# Mutational analysis of a minibinder against a Hyphomicrobiales bacteriophage protein

The target is a bacteriophage protein from Hyphomicrobiales.

Target sequence: MTIKITKDRVPDILRAIKDLTSKEVLVGIPDTDAGRDEGAISNAEIGYLMETGSPAQNIPERPHLVPGVESAREKIEKRLKAGAQAALSGKASDVDATLTAVGITAENAVKAKITDGPFTPLSPKTLAKRRARGRTGEKPLIDTGQYRRAITHVVRKKGD

Starting binder sequence: RFDRDGFYIVIGGEGDDPSAALLELLYLFLRDALRELDAEDAYYRRRGPDDDDERRDRARFRRDLRAFRREAREARRKYRLYAALR

Structure prediction before any mutation:
Amino acid sequence: MTIKITKDRVPDILRAIKDLTSKEVLVGIPDTDAGRDEGAISNAEIGYLMETGSPAQNIPERPHLVPGVESAREKIEKRLKAGAQAALSGKASDVDATLTAVGITAENAVKAKITDGPFTPLSPKTLAKRRARGRTGEKPLIDTGQYRRAITHVVRKKGD
Amino acid sequence: RFDRDGFYIVIGGEGDDPSAALLELLYLFLRDALRELDAEDAYYRRRGPDDDDERRDRARFRRDLRAFRREAREARRKYRLYAALR
């Protein structure tokens, strides 16, 4: 071990451990904005339907959240490890800044999966059925651009 | 997490939510640091304090060392649980 530890550093290390373990990063749609129009679905519901699909509604799965975060796993772990090492070594490292960088990394990877990933389009039958029920949309039932823009990250204390 | 209130993944959460790399780093760091601190504690326990200020400093250190040991045990528990689950 190359890190030198003395009794004078114990309080700072305990504080760093608390900081590192007291906060979390949420990536995706952490707060639902429930549809304001009758019949509208929220971005969180859209995300769930895209990720898992619905055979009953003829909606094929379009995974993006899980594989997006997984595609950035190595970079996320590297950033977490570097931030943790700096904090434990007494350097002026901000845990919030580390977690924000992690959140940005994961958010961007998810957004790339939405834009670049191979998605099965909604069937013409499903699109026609939704139009017949008066659902709005200049595009297919899922406005990928609006949904993609709703993807975000939040750094928060655990339990908030 | 998937429900009507949200659709998201938690990174760095409580329990086994942290990445394996962070859990391993915390465990190994605390284990090695505790070995060094235990050796330092033993050295100073053999040598009496020079004055009341040093006596208070050593008492404070021993209290903090107990808290440090609790953190090391918790980090070990979390890492072993994660390793068992893979």

All structures and outcomes here are computed predictions that have not been tested by experiment.

## 1. Pro18Phe

Pro18, near the start of the binder's first helix, has no consistent contact with the target. The phenylalanine mutant is predicted to bind better than the starting design and becomes the incumbent.

Phe18 lies against the target's Val69 and Arg73, while binder Tyr8 loses contact with target Ile29. The ring probably helps by covering a valine and the hydrocarbon stem of an arginine, a surface that proline is too small to reach.

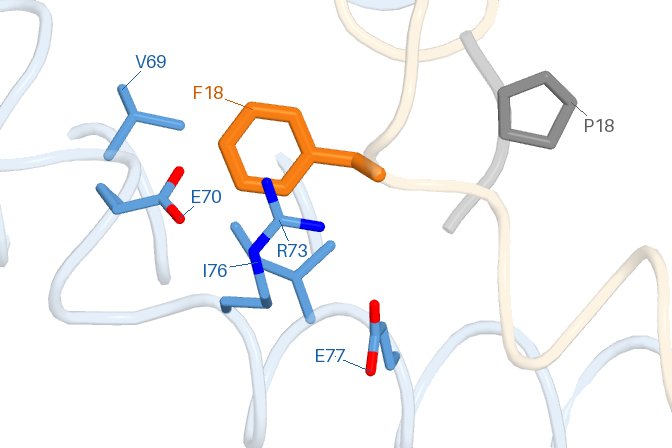
Pro18Phe, with the old side chain in gray, the new one in orange, and target residues including Val69, Arg73 and Ile76 in blue. These views use one predicted model apiece and draw its polar contacts as dashes; the text follows the consensus of the predictions, so the two can differ.

## 2. Leu25Gln

Leu25, farther along the first helix, rests on Lys81, Ala84 and Gln85 of a target helix. With glutamine here, predicted binding is about the same, and the incumbent stays.

Gln25 retains only target Lys81. Binder Phe2 gains target Ala44 and Glu45, and binder Leu26 gains target Ile17, but binder Phe7 and Phe29 lose target His64 and Ile3, respectively. These gains and losses may roughly cancel.

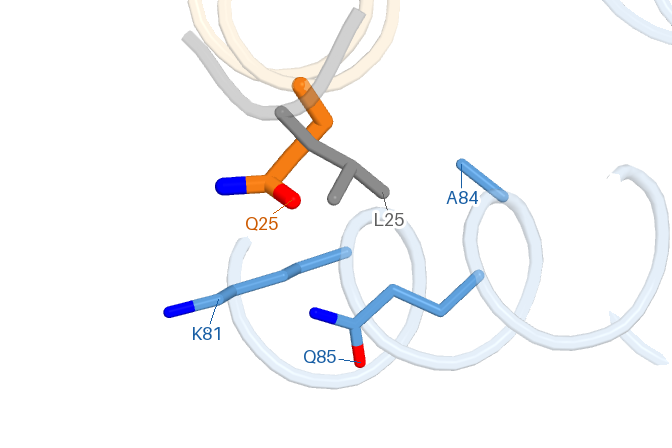
Leu25Gln beside target Lys81, Ala84 and Gln85.

## 3. Arg4Met

Arg4 sits in the binder's N-terminal loop without a regular partner on the target. The calculation is essentially indifferent to methionine, so the mutation is not kept.

Met4 finds no partner either, and binder Phe29 loses target Ile3. Exchanging a charged side chain for a nonpolar one presumably matters little when neither engages the target.

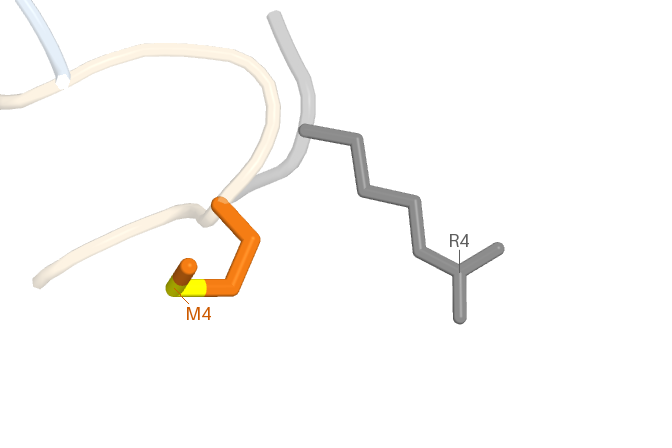
Arg4Met, with no target residue near enough to be drawn.

## 4. Gly12Gln/Asp64Tyr

Gly12, just past the binder's strand, hydrogen-bonds through its backbone to target Lys158. Asp64, in the binder's second helix, touches target Val10. The double mutant is predicted to bind far worse than the incumbent and is set aside.

The model cannot place this binder reliably, so there are no new contacts to interpret. The loop may need glycine's flexibility, or tyrosine may be too bulky at position 64, but the two effects cannot be separated.

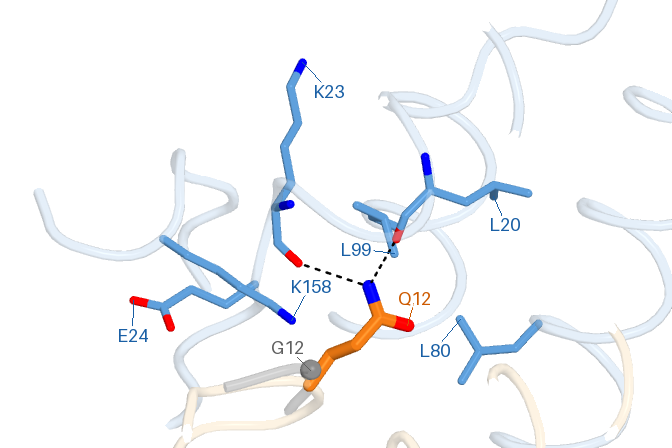
Gly12Gln, with target residues including Leu20, Lys23, Glu24 and Lys158.

## 5. Leu25Glu

The incumbent still has Leu25 against the target's Lys81, Ala84 and Gln85. Glutamate at this position is expected to enhance affinity, and it is carried forward.

Glu25 keeps all three contacts and adds a hydrogen bond to target Gln85. Binder Leu26 also gains target Ile17 and Leu88, and binder Ala67 gains target Leu14. Since the similarly sized glutamine brings no predicted benefit, the negative charge probably matters, both in accepting the hydrogen bond and in complementing the nearby target lysine.

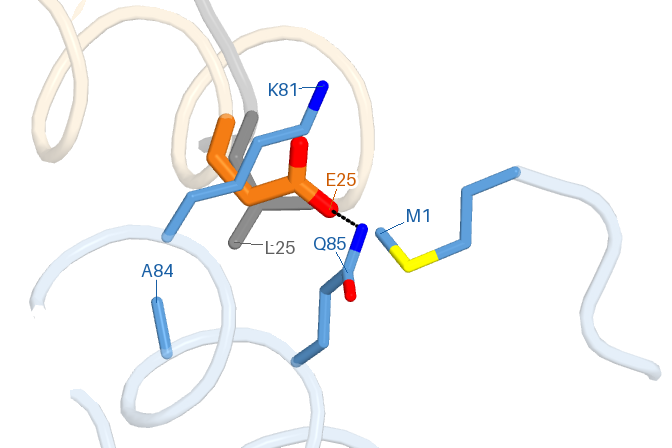
Leu25Glu with target Met1, Lys81, Ala84 and Gln85.

## 6. Ile9Leu

Ile9, in the binder's strand, forms a backbone hydrogen bond with target Val27 and sets its side chain against target Leu65, Val66 and Val69. Leucine leaves expected affinity about where it was, so Ile9 remains.

Leu9 reproduces the bond and all the side-chain contacts. This hydrophobic patch appears to accept either isomer.

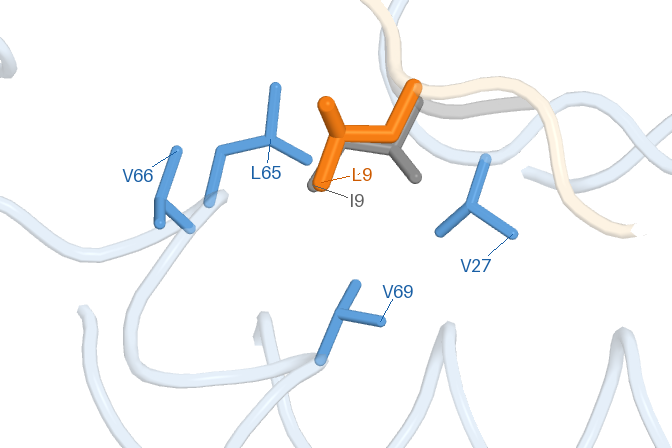
Ile9Leu among target Val27, Leu65, Val66 and Val69.

## 7. Glu25Asp

Binder Glu25 lies along target Lys81, Ala84 and Gln85, hydrogen-bonding to the last. Aspartate keeps the charge on a side chain one carbon shorter. This mutant is strongly disfavored by the calculation, and the incumbent keeps Glu25.

No dependable bound structure emerges. Aspartate may fall short of the hydrogen bond, and it is also a poorer helix former than leucine, glutamine or glutamate. Together, the variants suggest that charge helps here only on a sufficiently long side chain.

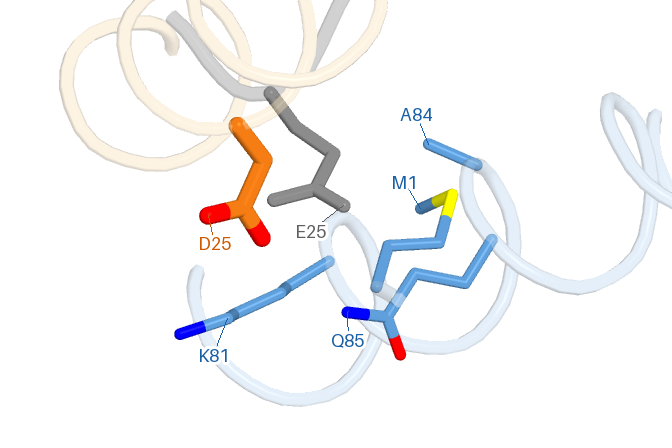
Glu25Asp with target Met1, Lys81, Ala84 and Gln85.

## 8. Phe68Tyr

Phe68, in the binder's second helix, meets Val10, Ile13 and Leu14 on the target's N-terminal helix. Tyrosine adds a hydroxyl to the ring. By the model, the mutant is much less likely to bind, and it is dropped.

Its position on the target is too uncertain to yield contacts. One plausible explanation is that this nonpolar site offers neither room nor a hydrogen-bond partner for the hydroxyl.

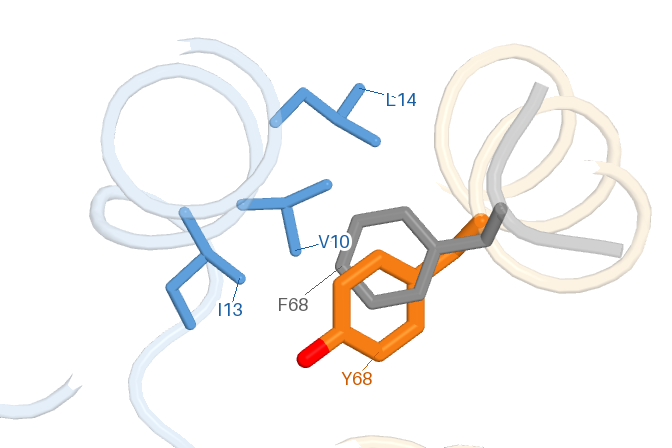
Phe68Tyr beside target Val10, Ile13 and Leu14.

## 9. Asp5Tyr

Asp5, in the binder's N-terminal loop, only grazes target Pro30 and Asp31. Tyrosine makes no appreciable difference to predicted binding, and the incumbent stands.

Tyr5 brushes the same residues and target Thr32. The ring seems to find no surface here on which to settle.

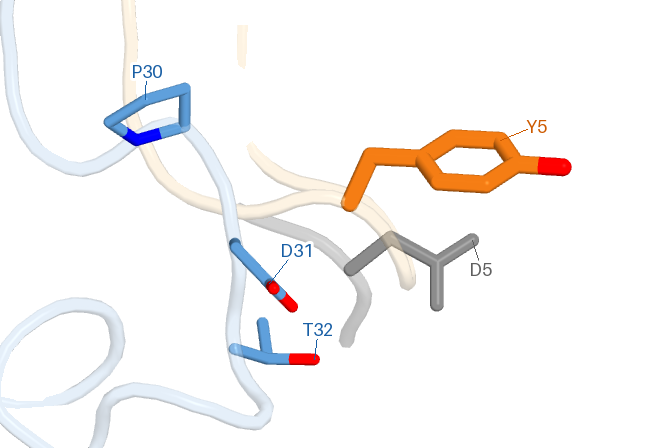
Asp5Tyr near target Pro30, Asp31 and Thr32.

## 10. Leu26Ile

Leu26, in the binder's first helix, contacts target Ile17 and Leu88. The change to isoleucine is predicted to strengthen binding, and this mutant becomes the incumbent.

Ile26 keeps target Ile17 and trades target Leu88 for Leu20. Size and hydrophobicity hardly change, so the likely cause is shape: branching closer to the backbone may fit this face of the target's N-terminal helix more snugly.

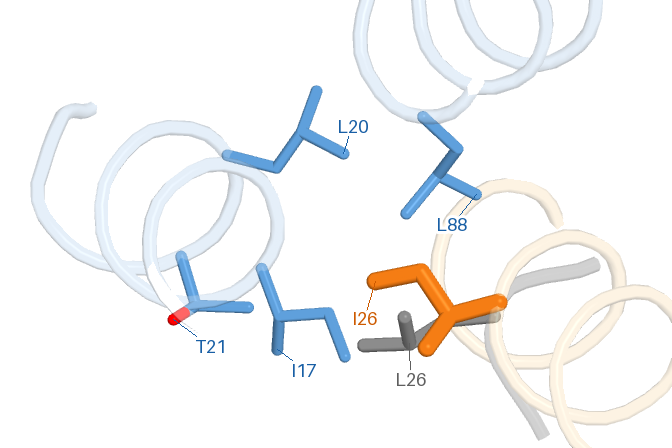
Leu26Ile among target Ile17, Leu20, Thr21 and Leu88.

## 11. Phe7Tyr/Leu37Val

Binder Phe7 pairs its backbone with target Ile29, and its ring sits among target Ala44, Gly47, Tyr48, Glu51, His64 and Leu65. Leu37, in the binder's first helix, touches target Ile5, Thr6 and Val10. Together the mutations are expected to reduce affinity, and neither is kept.

Tyr7 preserves the backbone pairing and gains a hydrogen bond to target Glu51, but loses target His64. Val37 reaches only target Val10. Elsewhere, binder Phe18 gains target Glu77 and binder Ala21 loses target Lys81. The reduced packing at position 37 may outweigh the new bond, although burying the hydroxyl could carry its own cost. Neither mutation is tested alone.

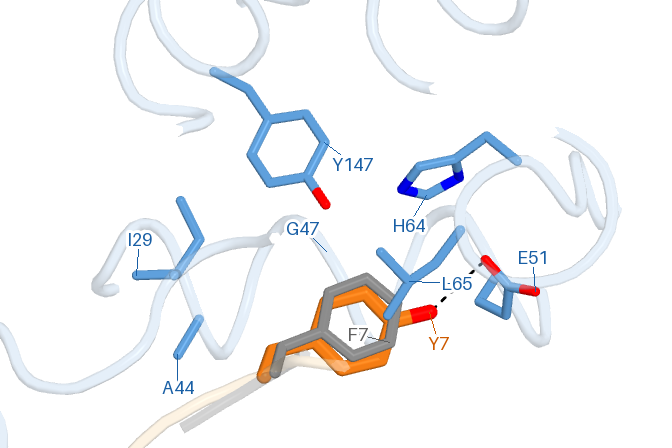
Phe7Tyr, with target residues including Ile29, Ala44, Glu51, His64 and Leu65.

## 12. Tyr44Leu/Phe68Leu

Tyr44, late in the binder's first helix, leans on target Lys7, while binder Phe68 meets target Val10, Ile13 and Leu14. The double mutant is favored by the calculation, and both leucines pass into the incumbent.

Leu44 still touches target Lys7, and Leu68 keeps target Val10 and Leu14 but not Ile13. Binder Glu40 gains target Thr6, and binder Asp64 gains target Leu14. There are apparent costs too: target Lys81 loses its contact with binder Ala21 and its salt bridge with binder Glu24, binder Ile26 loses target Ile17, and binder Asp17 approaches the like-charged target Glu70.

These mixed changes do not readily explain the outcome. Smaller side chains may let the helices seat more comfortably, but neither leucine can be credited individually.

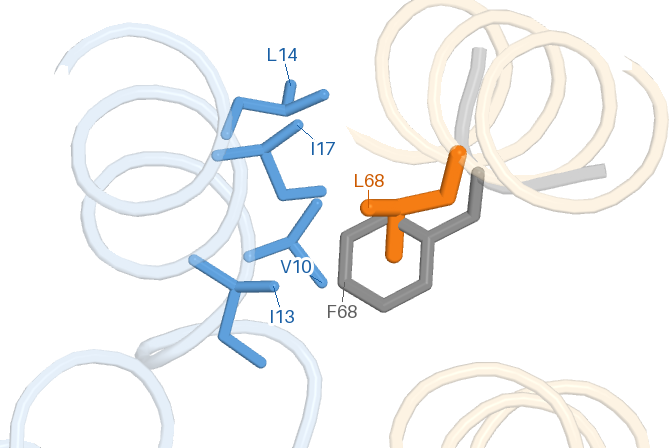
Phe68Leu with target Val10, Ile13, Leu14 and Ile17.

## 13. Glu40Ala

Glu40, in the binder's first helix, contacts target Thr6 and Lys7 and hydrogen-bonds to that lysine's backbone. The alanine mutant is about as likely to bind, by the model, and does not replace the incumbent.

Ala40 has no lasting contact with the target, while binder Phe18 gains target Glu77. The lost hydrogen bond may be worth little in competition with water, or alanine's preference for helices may compensate.

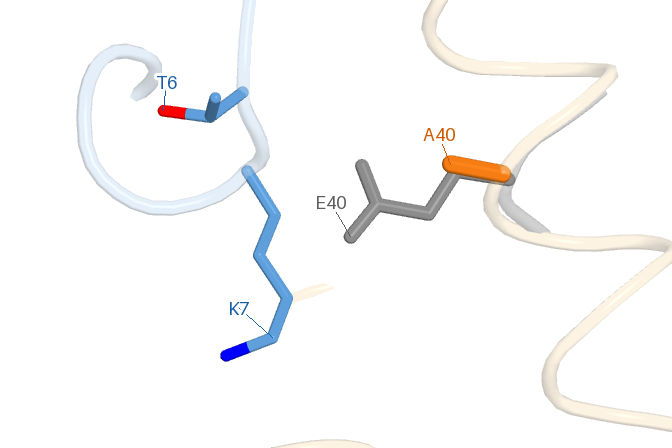
Glu40Ala near target Thr6 and Lys7.

## 14. Gly13Tyr

Gly13, in the loop between the binder's strand and first helix, makes only glancing contact with target Glu24 and Lys158. Tyrosine is predicted to weaken binding, so glycine stays.

Tyr13 reaches target Leu20, Thr21 and Leu80 and hydrogen-bonds to the Leu80 backbone, and binder Ile11 gains packing against target Val25. However, binder Leu22 and Ile26 both lose target Leu20, and binder Gly12 loses its bond to target Lys158. The ring appears to win its contacts by displacing existing ones, and it may also strain the loop.

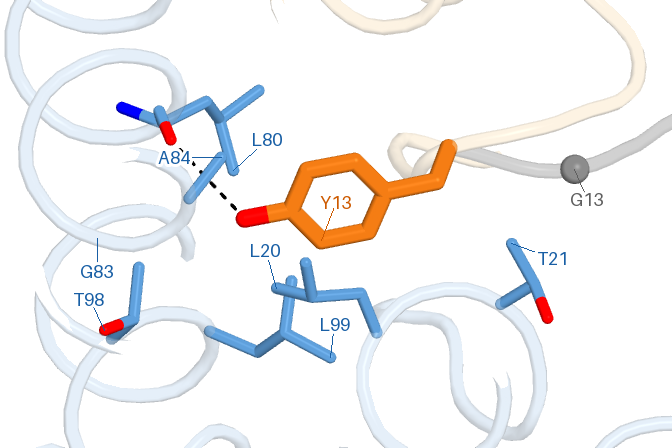
Gly13Tyr, with target residues including Leu20, Thr21 and Leu80.

## 15. Asp5Arg

In the incumbent, binder Asp5 now shares a backbone hydrogen bond with target Asp31. Reversing its charge with arginine leaves computed affinity essentially unchanged, and the mutation is not adopted.

Arg5 lacks that bond and only skims target Pro30, Asp31, Thr32 and Ala44, while binder Arg4 forms a salt bridge with target Glu45. As with tyrosine, side-chain identity seems unimportant here, perhaps because the loop can exchange one peripheral interaction for another.

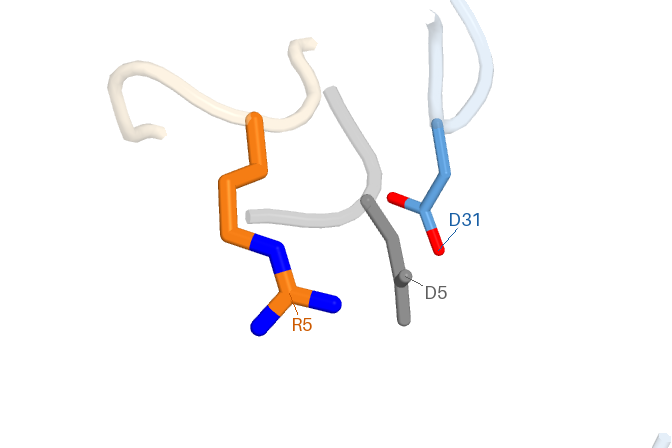
Asp5Arg beside target Asp31.

## The final design and what the predictions favor

The best design is mutant 12, which carries Pro18Phe/Leu25Glu/Leu26Ile/Tyr44Leu/Phe68Leu and is predicted to bind far better than the start, with a confidently modelled interface.

Final binder sequence: RFDRDGFYIVIGGEGDDFSAALLEEIYLFLRDALRELDAEDAYLRRRGPDDDDERRDRARFRRDLRALRREAREARRKYRLYAALR

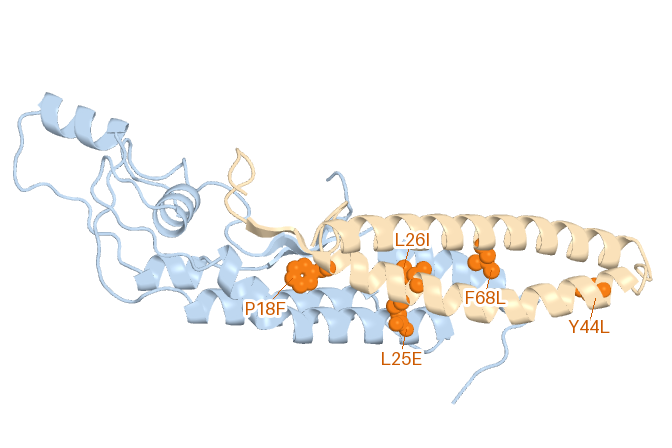
The final complex, with the target in pale blue, the binder in pale orange, and side chains that differ from the start as orange spheres.

The predictions favor a binder that pairs with the target's strand, with the backbones of binder Phe7, Ile9 and Ile11 bonded to target Ile29, Val27 and Val25. Hydrophobic side chains accompany this pairing: a ring at position 7 against target Tyr48 and Leu65, isoleucine or leucine at 9, and isoleucine at 11 against target Ile76 and Val102.

On the binder's first helix, they favor phenylalanine at 18 over target Val69 and Arg73, glutamate at 25 beside target Lys81 and Gln85, and isoleucine at 26 against target Leu20. Binder Phe29, Leu30, Leu37 and Leu68 cover the nonpolar face of the target's N-terminal region, and leucines at 44 and 68 are preferred, as a pair, to the original aromatics. Binder positions 4, 5 and 40 tolerate the substitutions tried.

The calculations argue against aspartate at 25, tyrosine at 68 and tyrosine in place of the loop glycine at 13. Gly12Gln/Asp64Tyr and Phe7Tyr/Leu37Val are disfavored as pairs, so retaining those binder residues is the cautious choice. An added hydrogen bond does not guarantee better predicted binding: it accompanies a gain at position 25, where existing packing is preserved, and a loss in the mutants that give up packing.